The target is CcdB from Lelliottia, a toxin of a family known for poisoning DNA gyrase. Its binding site combines loops carrying aromatic, aliphatic and charged side chains with the end of the C-terminal helix.

Target sequence: MQFTVYRNANKSTVYPYLLDVQSDIIDDLDKRMMIPLSPVDKFPGKWPDRIMPIVRLTDGNDYFAIVIEMVGVPKRGIGADFCSAMTYRNEIKAAIDFVFDGI

Starting minibinder, 91 residues: SEEEEEEEAAIERARDRLFEEADEALRRINELRRALRAGSGDDAERLRAELRRNLVRLITILKFLIQLFATGDRERKMRIVRRAERYLRNN

Every structure and outcome here is computed, and none is measured. Each mutant is compared with the reference, the best design so far. Mutations are always in the binder, and residues belong to the binder unless marked as the target's.

## Mutant 1

Q: Leu62 packs on target Trp47, Pro48, Ile51 and Ile68, and Ile66 on target Phe43, Trp47, Ile66, Ile68 and Glu69. Would dropping Leu62Tyr with Ile66Leu from the panel mean missing a better binder?

A: No, predicted binding declines sharply, and no reliable complex emerges. Tyrosine may be too bulky for this hydrophobic patch, though either mutation could be responsible.

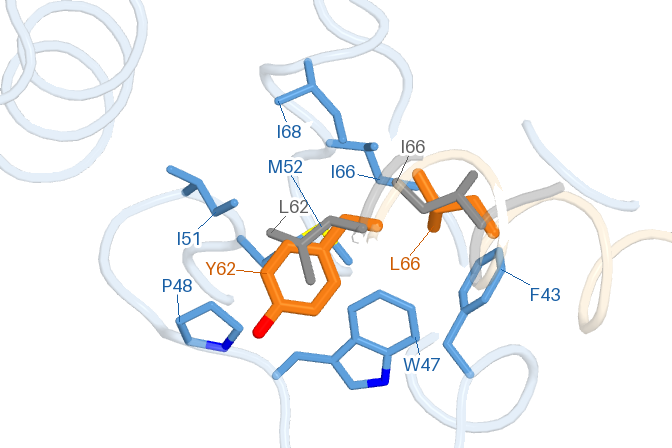
Ile66Leu and Leu62Tyr near target Phe43, Trp47 and Ile68, with old side chains gray, new ones orange and target residues blue. In every panel, a dashed line is a polar contact in that particular model; the text goes by what most predictions agree on, which may be fewer bonds.

## Mutant 2

Q: Phe19 lies against target Gly45, Lys46 and Trp47, while Leu51 grazes target Gly102. Do Phe19Gln and Leu51Phe make the association less stable?

A: Yes, it is predicted to be far less stable, with no trustworthy placement. Glutamine probably cannot replace a ring against the target's tryptophan loop.

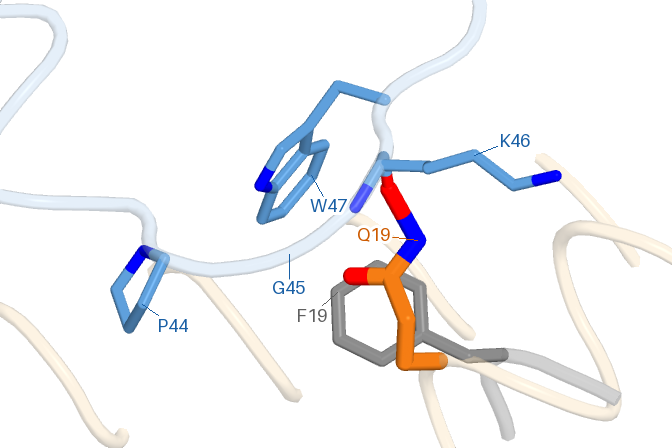
Phe19Gln beside target Gly45, Lys46 and Trp47.

## Mutant 3

Q: Ile29 brushes target Phe98, and Leu51 brushes target Gly102. Imagine a version differing only by Ile29Val and Leu51Ile. How would its affinity compare?

A: Predicted affinity is comparable, so the reference stays. Both new residues pack against those same partners, suggesting that this edge tolerates small aliphatic swaps.

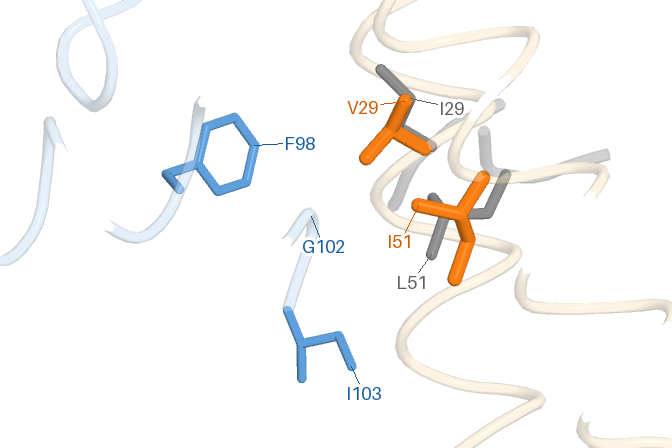
Ile29Val and Leu51Ile near target Phe98, Gly102 and Ile103.

## Mutant 4

Q: Leu62 and Phe69 both touch target Trp47, and Phe69 also meets target Phe43 and Pro44. Is a mutant with Leu62Tyr and Phe69Trp worth keeping?

A: No, computed binding is much weaker, and the binder finds no convincing position. Enlarging both side chains may overcrowd the target's aromatic cluster.

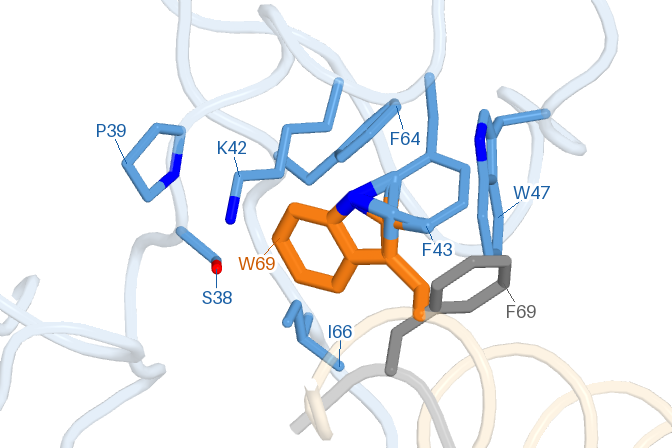
Phe69Trp near target Lys42, Phe43 and Trp47.

## Mutant 5

Q: Lys63 hydrogen-bonds to the backbone of target Ile68 and forms a salt bridge with target Glu69. Leu65 packs on target Trp47, Leu26 skims target Pro48, and Ala70 skims target Val14 and Tyr15. Do Leu26Gln, Lys63Gly, Leu65Tyr and Ala70Leu destabilize the complex?

A: Yes, severely in the prediction, leaving no dependable structure. Glycine removes the lysine's polar links and tends to weaken helices, but the accompanying mutations obscure the cause.

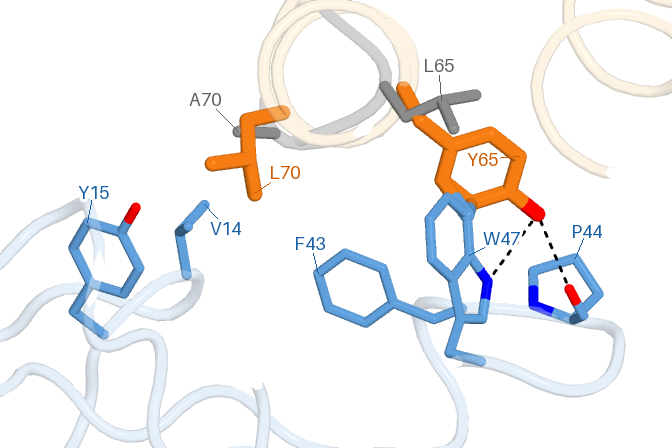
Leu65Tyr and Ala70Leu near target Val14, Tyr15, Phe43 and Trp47.

## Mutant 6

Q: Arg33 touches target Ile103 and sits near the like-charged target Arg50. Ile66 lies in the hydrophobic patch, while Glu2 and Gly39 make no steady contact. How does affinity change with Glu2Thr, Arg33Glu, Gly39Ala and Ile66Leu?

A: Predicted affinity is higher, and this mutant becomes the reference with all four mutations. Glu33 forms a salt bridge with target Arg50, and Asn30 gains a hydrogen bond to it. Leu66 keeps its predecessor's partners, while Leu58 trades target Ile51 for target Phe98. Turning repulsion into attraction is a plausible explanation, though it is not tested alone.

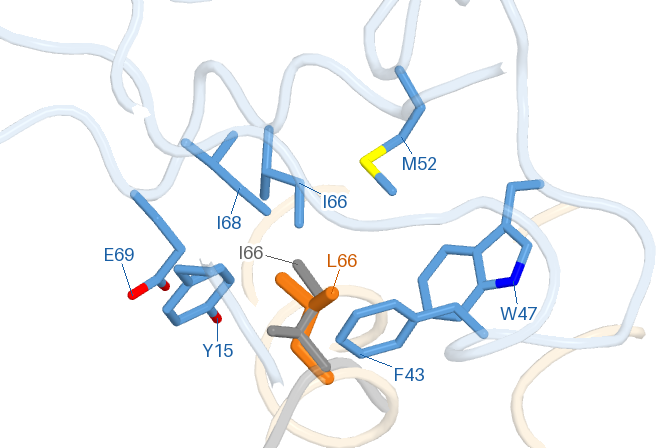
Ile66Leu among target Phe43, Trp47, Ile66, Ile68 and Glu69.

## Mutant 7

Q: Phe19 and Leu62 pack on target Trp47, Glu33 pairs with target Arg50, and Ala70 grazes target Val14 and Phe43. Would discarding Phe19Lys, Glu33Tyr, Leu62Phe and Ala70Arg lose a better binder?

A: No, predicted binding falls steeply, with no credible pose. The mutant gives up an aromatic contact and the acidic partner for the arginine while enlarging position 62, and any of these could hurt.

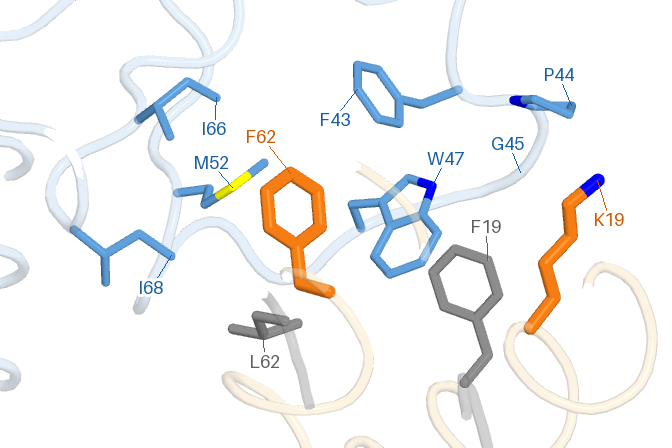
Leu62Phe and Phe19Lys near target Gly45, Trp47 and Ile68.

## Mutant 8

Q: Phe19 and Phe69 flank the target's Trp47 loop, Leu51 skims target Gly102 and Ile103, and Leu55 packs on target Phe98 and Val99. Do Phe19Val, Leu51Ala, Leu55Met and Phe69Tyr weaken the association?

A: Yes, the modelled association is much weaker. Val19 reaches only target Trp47, Ala51 loses contact, and Met55 touches target Phe98 and Gly102. Tyr69 lies against target Val14, Lys42 and Phe43, and both it and Leu66 lose target Trp47. Poorer coverage of that tryptophan may be the main cost.

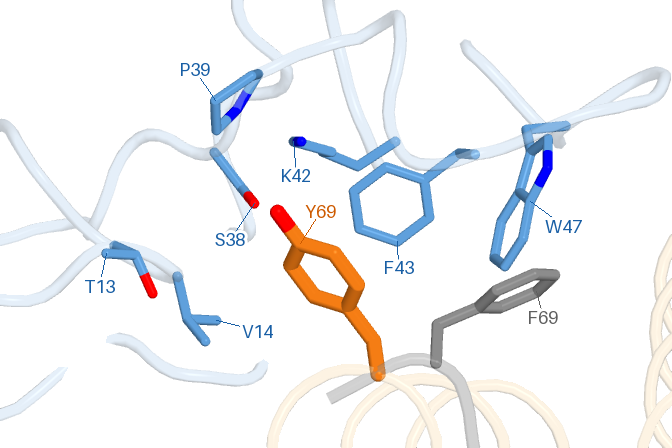
Phe69Tyr near target Val14, Lys42, Phe43 and Trp47.

## Mutant 9

Q: In the present reference, Phe19 still rests on target Gly45, Lys46 and Trp47, and Leu51 grazes target Gly102 and Ile103. How do Phe19Gln and Leu51Phe affect affinity in this background?

A: Predicted affinity is far lower. Gln19 hydrogen-bonds to target Trp47 and the backbone of target Lys46, and Phe51 packs on target Phe98, Gly102 and Ile103. However, Asn30 loses target Arg50, Leu58 loses target Phe98, and Phe69 loses target Pro44. The new contacts apparently do not repay the lost packing.

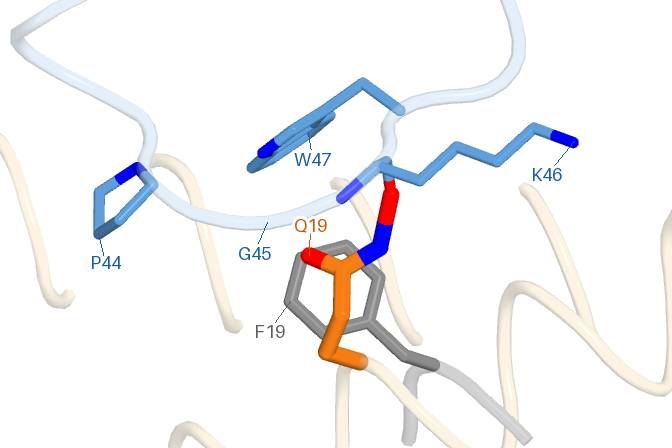
Phe19Gln beside target Pro44, Lys46 and Trp47.

## Mutant 10

Q: Asn30 hydrogen-bonds to target Arg50, while Thr71 has no steady partner. Would leaving out Asn30Glu with Thr71Ser mean missing a better binder?

A: Yes, it is predicted to bind better and becomes the reference, carrying both mutations forward. Glu30 only grazes target Arg50, and Ser71 makes no lasting contact. Direct contacts do not explain the gain, although extra negative charge near the arginine may help.

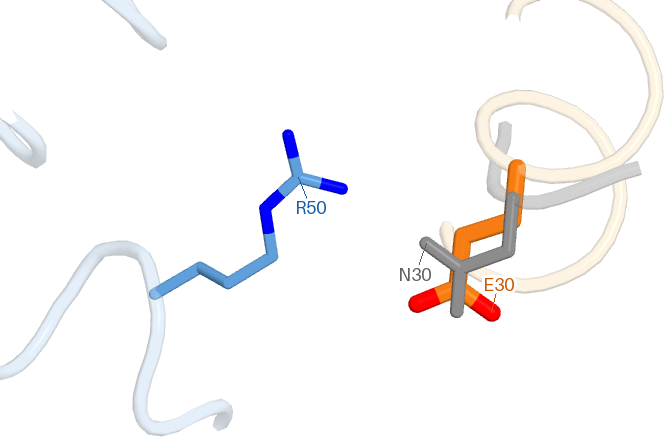
Asn30Glu beside target Arg50.

## Mutant 11

Q: Glu30 skims target Arg50 and Glu33 pairs with it, while Leu66 and Phe69 pack on target Phe43 and Trp47. Do Glu30Asn, Glu33Arg, Leu66Ile and Phe69Tyr make the complex less stable?

A: Yes, computed stability drops. Asn30 makes no steady contact, and Arg33 packs on target Ile103 and hydrogen-bonds to its backbone. Ile66 and Tyr69 retain their positions' partners, with Tyr69 adding a hydrogen bond to the backbone of target Pro44. Removing both acids near target Arg50 is the likeliest cost.

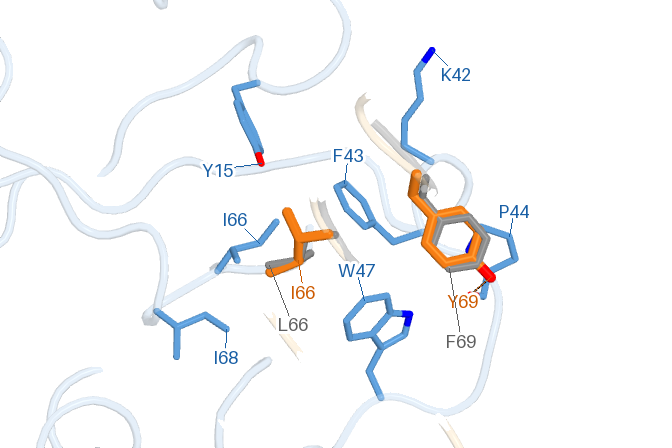
Leu66Ile and Phe69Tyr near target Phe43, Pro44 and Trp47.

## Mutant 12

Q: Glu33 forms its salt bridge with target Arg50, and Ile59 packs on target Ile68. Picture a version differing only by Glu33Gln and Ile59Val. How does its affinity compare?

A: Predicted affinity is lower. Gln33 hydrogen-bonds to target Arg50 and the backbone of target Gly102, and Val59 still reaches target Ile68. Glutamine resembles glutamate without the charge, so charge probably matters here, though the smaller valine may contribute.

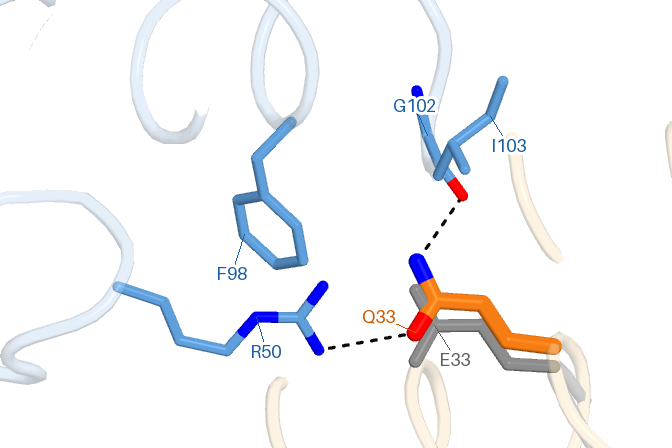
Glu33Gln near target Arg50, Gly102 and Ile103.

## Mutant 13

Q: Ser40 sits in a loop without steady target contact, and Leu62 nestles among target Trp47, Pro48, Ile51 and Ile68. Does a mutant with Ser40Gly and Leu62Tyr deserve a place in the panel?

A: No, predicted binding declines greatly. Tyr62 loses target Ile68 while keeping the other partners. Since Gly40 also stays off the target, this is good evidence, short of proof, that the ring fits less well than leucine.

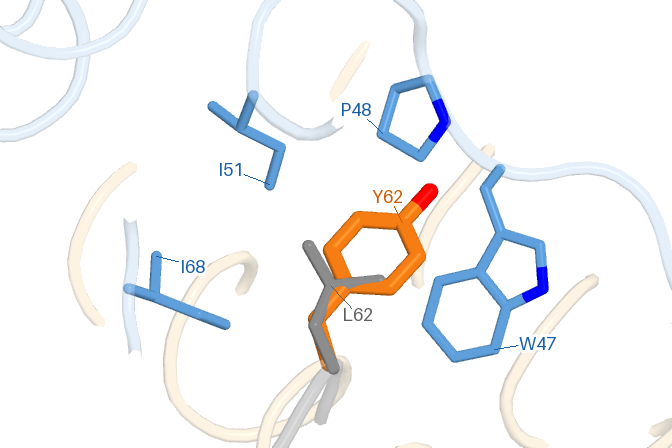
Leu62Tyr among target Trp47, Pro48, Ile51 and Ile68.

## Mutant 14

Q: Glu30 and Glu33 face target Arg50, Arg52 packs on target Ile103, and Leu65 on target Trp47. Do Glu30Thr, Glu33Lys, Arg52Lys and Leu65Met loosen the association?

A: Yes, drastically in the model, which yields no reliable arrangement. Removing the acids and placing lysine near the target's arginine probably brings back repulsion, although the other mutations may add to the damage.

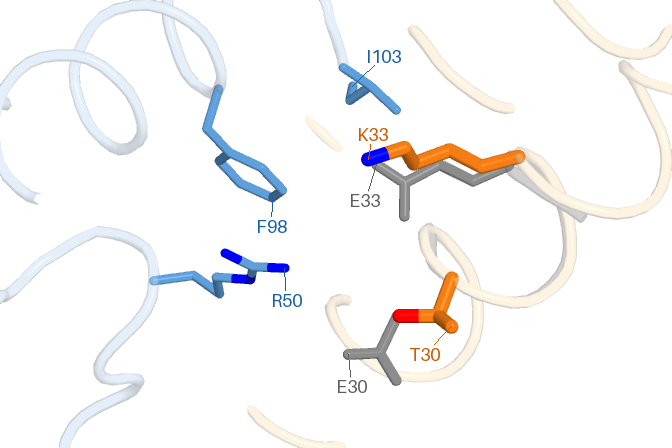
Glu33Lys and Glu30Thr near target Arg50, Phe98 and Ile103.

## Mutant 15

Q: Phe19 covers target Gly45, Lys46 and Trp47, and Leu65 also touches that tryptophan. What happens to affinity if Phe19Leu and Leu65Phe exchange these side chains?

A: Expected affinity is much lower. The binder shifts, putting Leu19 on target Pro44 and Trp47 and Phe65 on target Phe43. Some contacts form elsewhere, but Ile29 and Leu58 leave target Phe98, and Leu62 leaves target Pro48. The ring's location seems to matter, since the overall composition is unchanged.

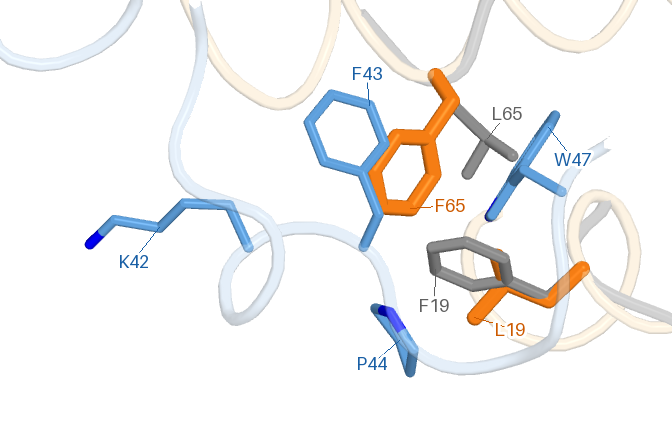
Phe19Leu and Leu65Phe near target Phe43, Pro44 and Trp47, with the old binder laid onto the new pose.

## Mutant 16

Q: Neither Arg13 nor Glu24, both in the first helix, touches the target steadily. Would skipping Arg13Ala with Glu24Lys mean overlooking a better binder?

A: No, it is predicted to bind about the same, and the reference stays. The new residues also remain clear of the target, which probably explains the indifference.

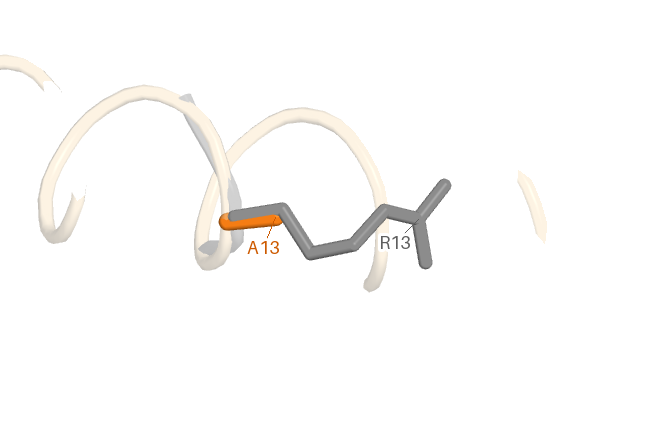
Arg13Ala, with no target residue close enough to be drawn.

## Mutant 17

Q: Phe19 rests on the target's Trp47 loop, Arg52 on target Ile103 and Ile59 on target Ile68, while Ala70 brushes target Val14 and Phe43. Do Phe19Gly, Arg52Glu, Ile59Leu and Ala70Gly reduce the complex's stability?

A: Yes, predicted stability falls a long way, and the binder cannot be placed with confidence. Losing the Phe19 ring and putting glycines into helices are both plausible causes.

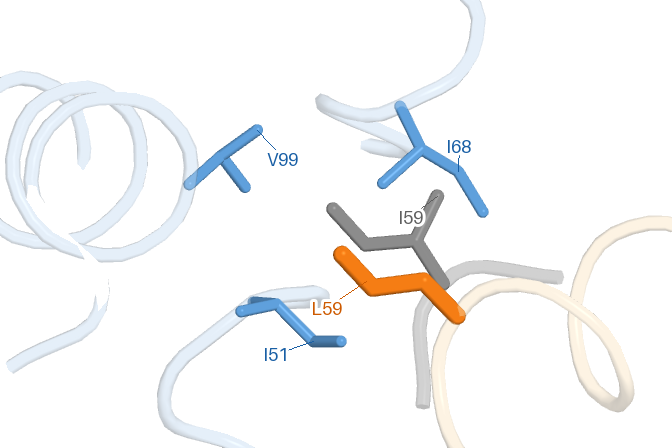
Ile59Leu near target Ile51, Ile68 and Val99.

## Mutant 18

Q: Val56 in the second helix and Arg76 in the third have no steady target partners. Imagine only Val56Asp and Arg76Glu changing. How would affinity compare?

A: Predicted affinity is higher, and both mutations enter the new reference. Neither acid contacts the target steadily, but Arg52 gains a hydrogen bond to the backbone of target Phe100. Asp56, a helical turn away, might help orient that arginine, although the contacts leave the cause unsettled.

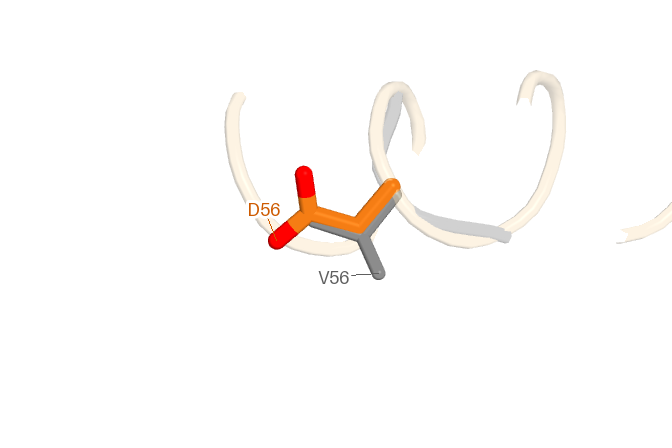
Val56Asp, with no target residue close enough to be drawn.

## Mutant 19

Q: Leu51 packs on target Gly102, and Leu62 on target Trp47, Pro48, Ile51 and Ile68. Would setting aside Leu51Ile with Leu62Tyr forfeit a better binder?

A: No, predicted binding declines. The binder's Ile51 only grazes target Gly102, Tyr62 again misses target Ile68, and Phe19 loses target Lys46, despite some new packing elsewhere. Leu51Ile was tolerated in mutant 3, so tyrosine is the stronger suspect.

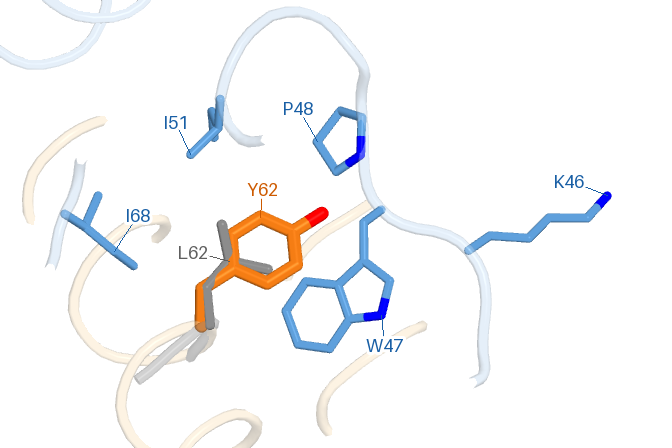
Leu62Tyr near target Lys46, Trp47, Pro48 and Ile68.

## What the predictions favor

The best design is mutant 18, which carries Glu2Thr, Asn30Glu, Arg33Glu, Gly39Ala, Val56Asp, Ile66Leu, Thr71Ser and Arg76Glu. It is predicted to bind far better than the start, with a confidently modelled interface.

Final sequence: STEEEEEEAAIERARDRLFEEADEALRRIEELERALRAASGDDAERLRAELRRNLDRLITILKFLLQLFASGDREEKMRIVRRAERYLRNN

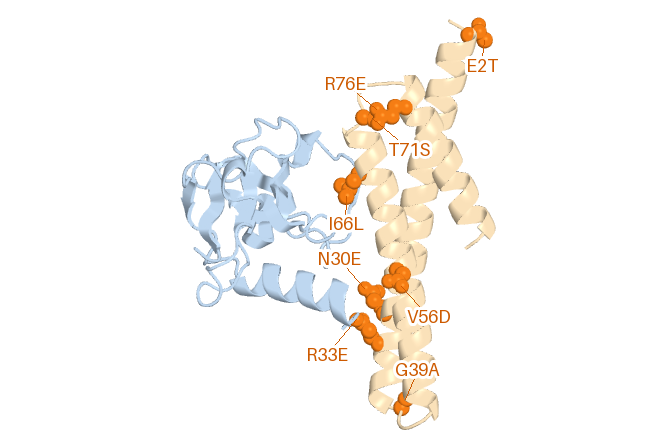
The final complex, with the target pale blue, the binder pale orange and side chains that differ from the start as orange spheres.

The predictions favor a closely fitted hydrophobic surface around target Trp47 and Phe43, with phenylalanine at binder positions 19 and 69 and leucine at 62, 65 and 66. Isoleucine makes the same contacts at 66. Ile29, Leu51, Leu55 and Leu58 extend the packing to the target's C-terminal end around Phe98, and Ile59 covers target Ile68.

Charged residues complete the interface. Target Arg50 appears to want an acid at binder position 33, perhaps supported by another at 30. Lys63 pairs with target Glu69, and Arg52 hydrogen-bonds to the backbone of target Val99 and Phe100.

The predictions argue against replacing Phe19, putting a ring at 62, or removing the negative charge at 33. Larger aromatics at 65 or 69 also appear only in mutants that fare worse. All of these mutations come in combinations, so the recurring patterns are firmer guides than any single mutant.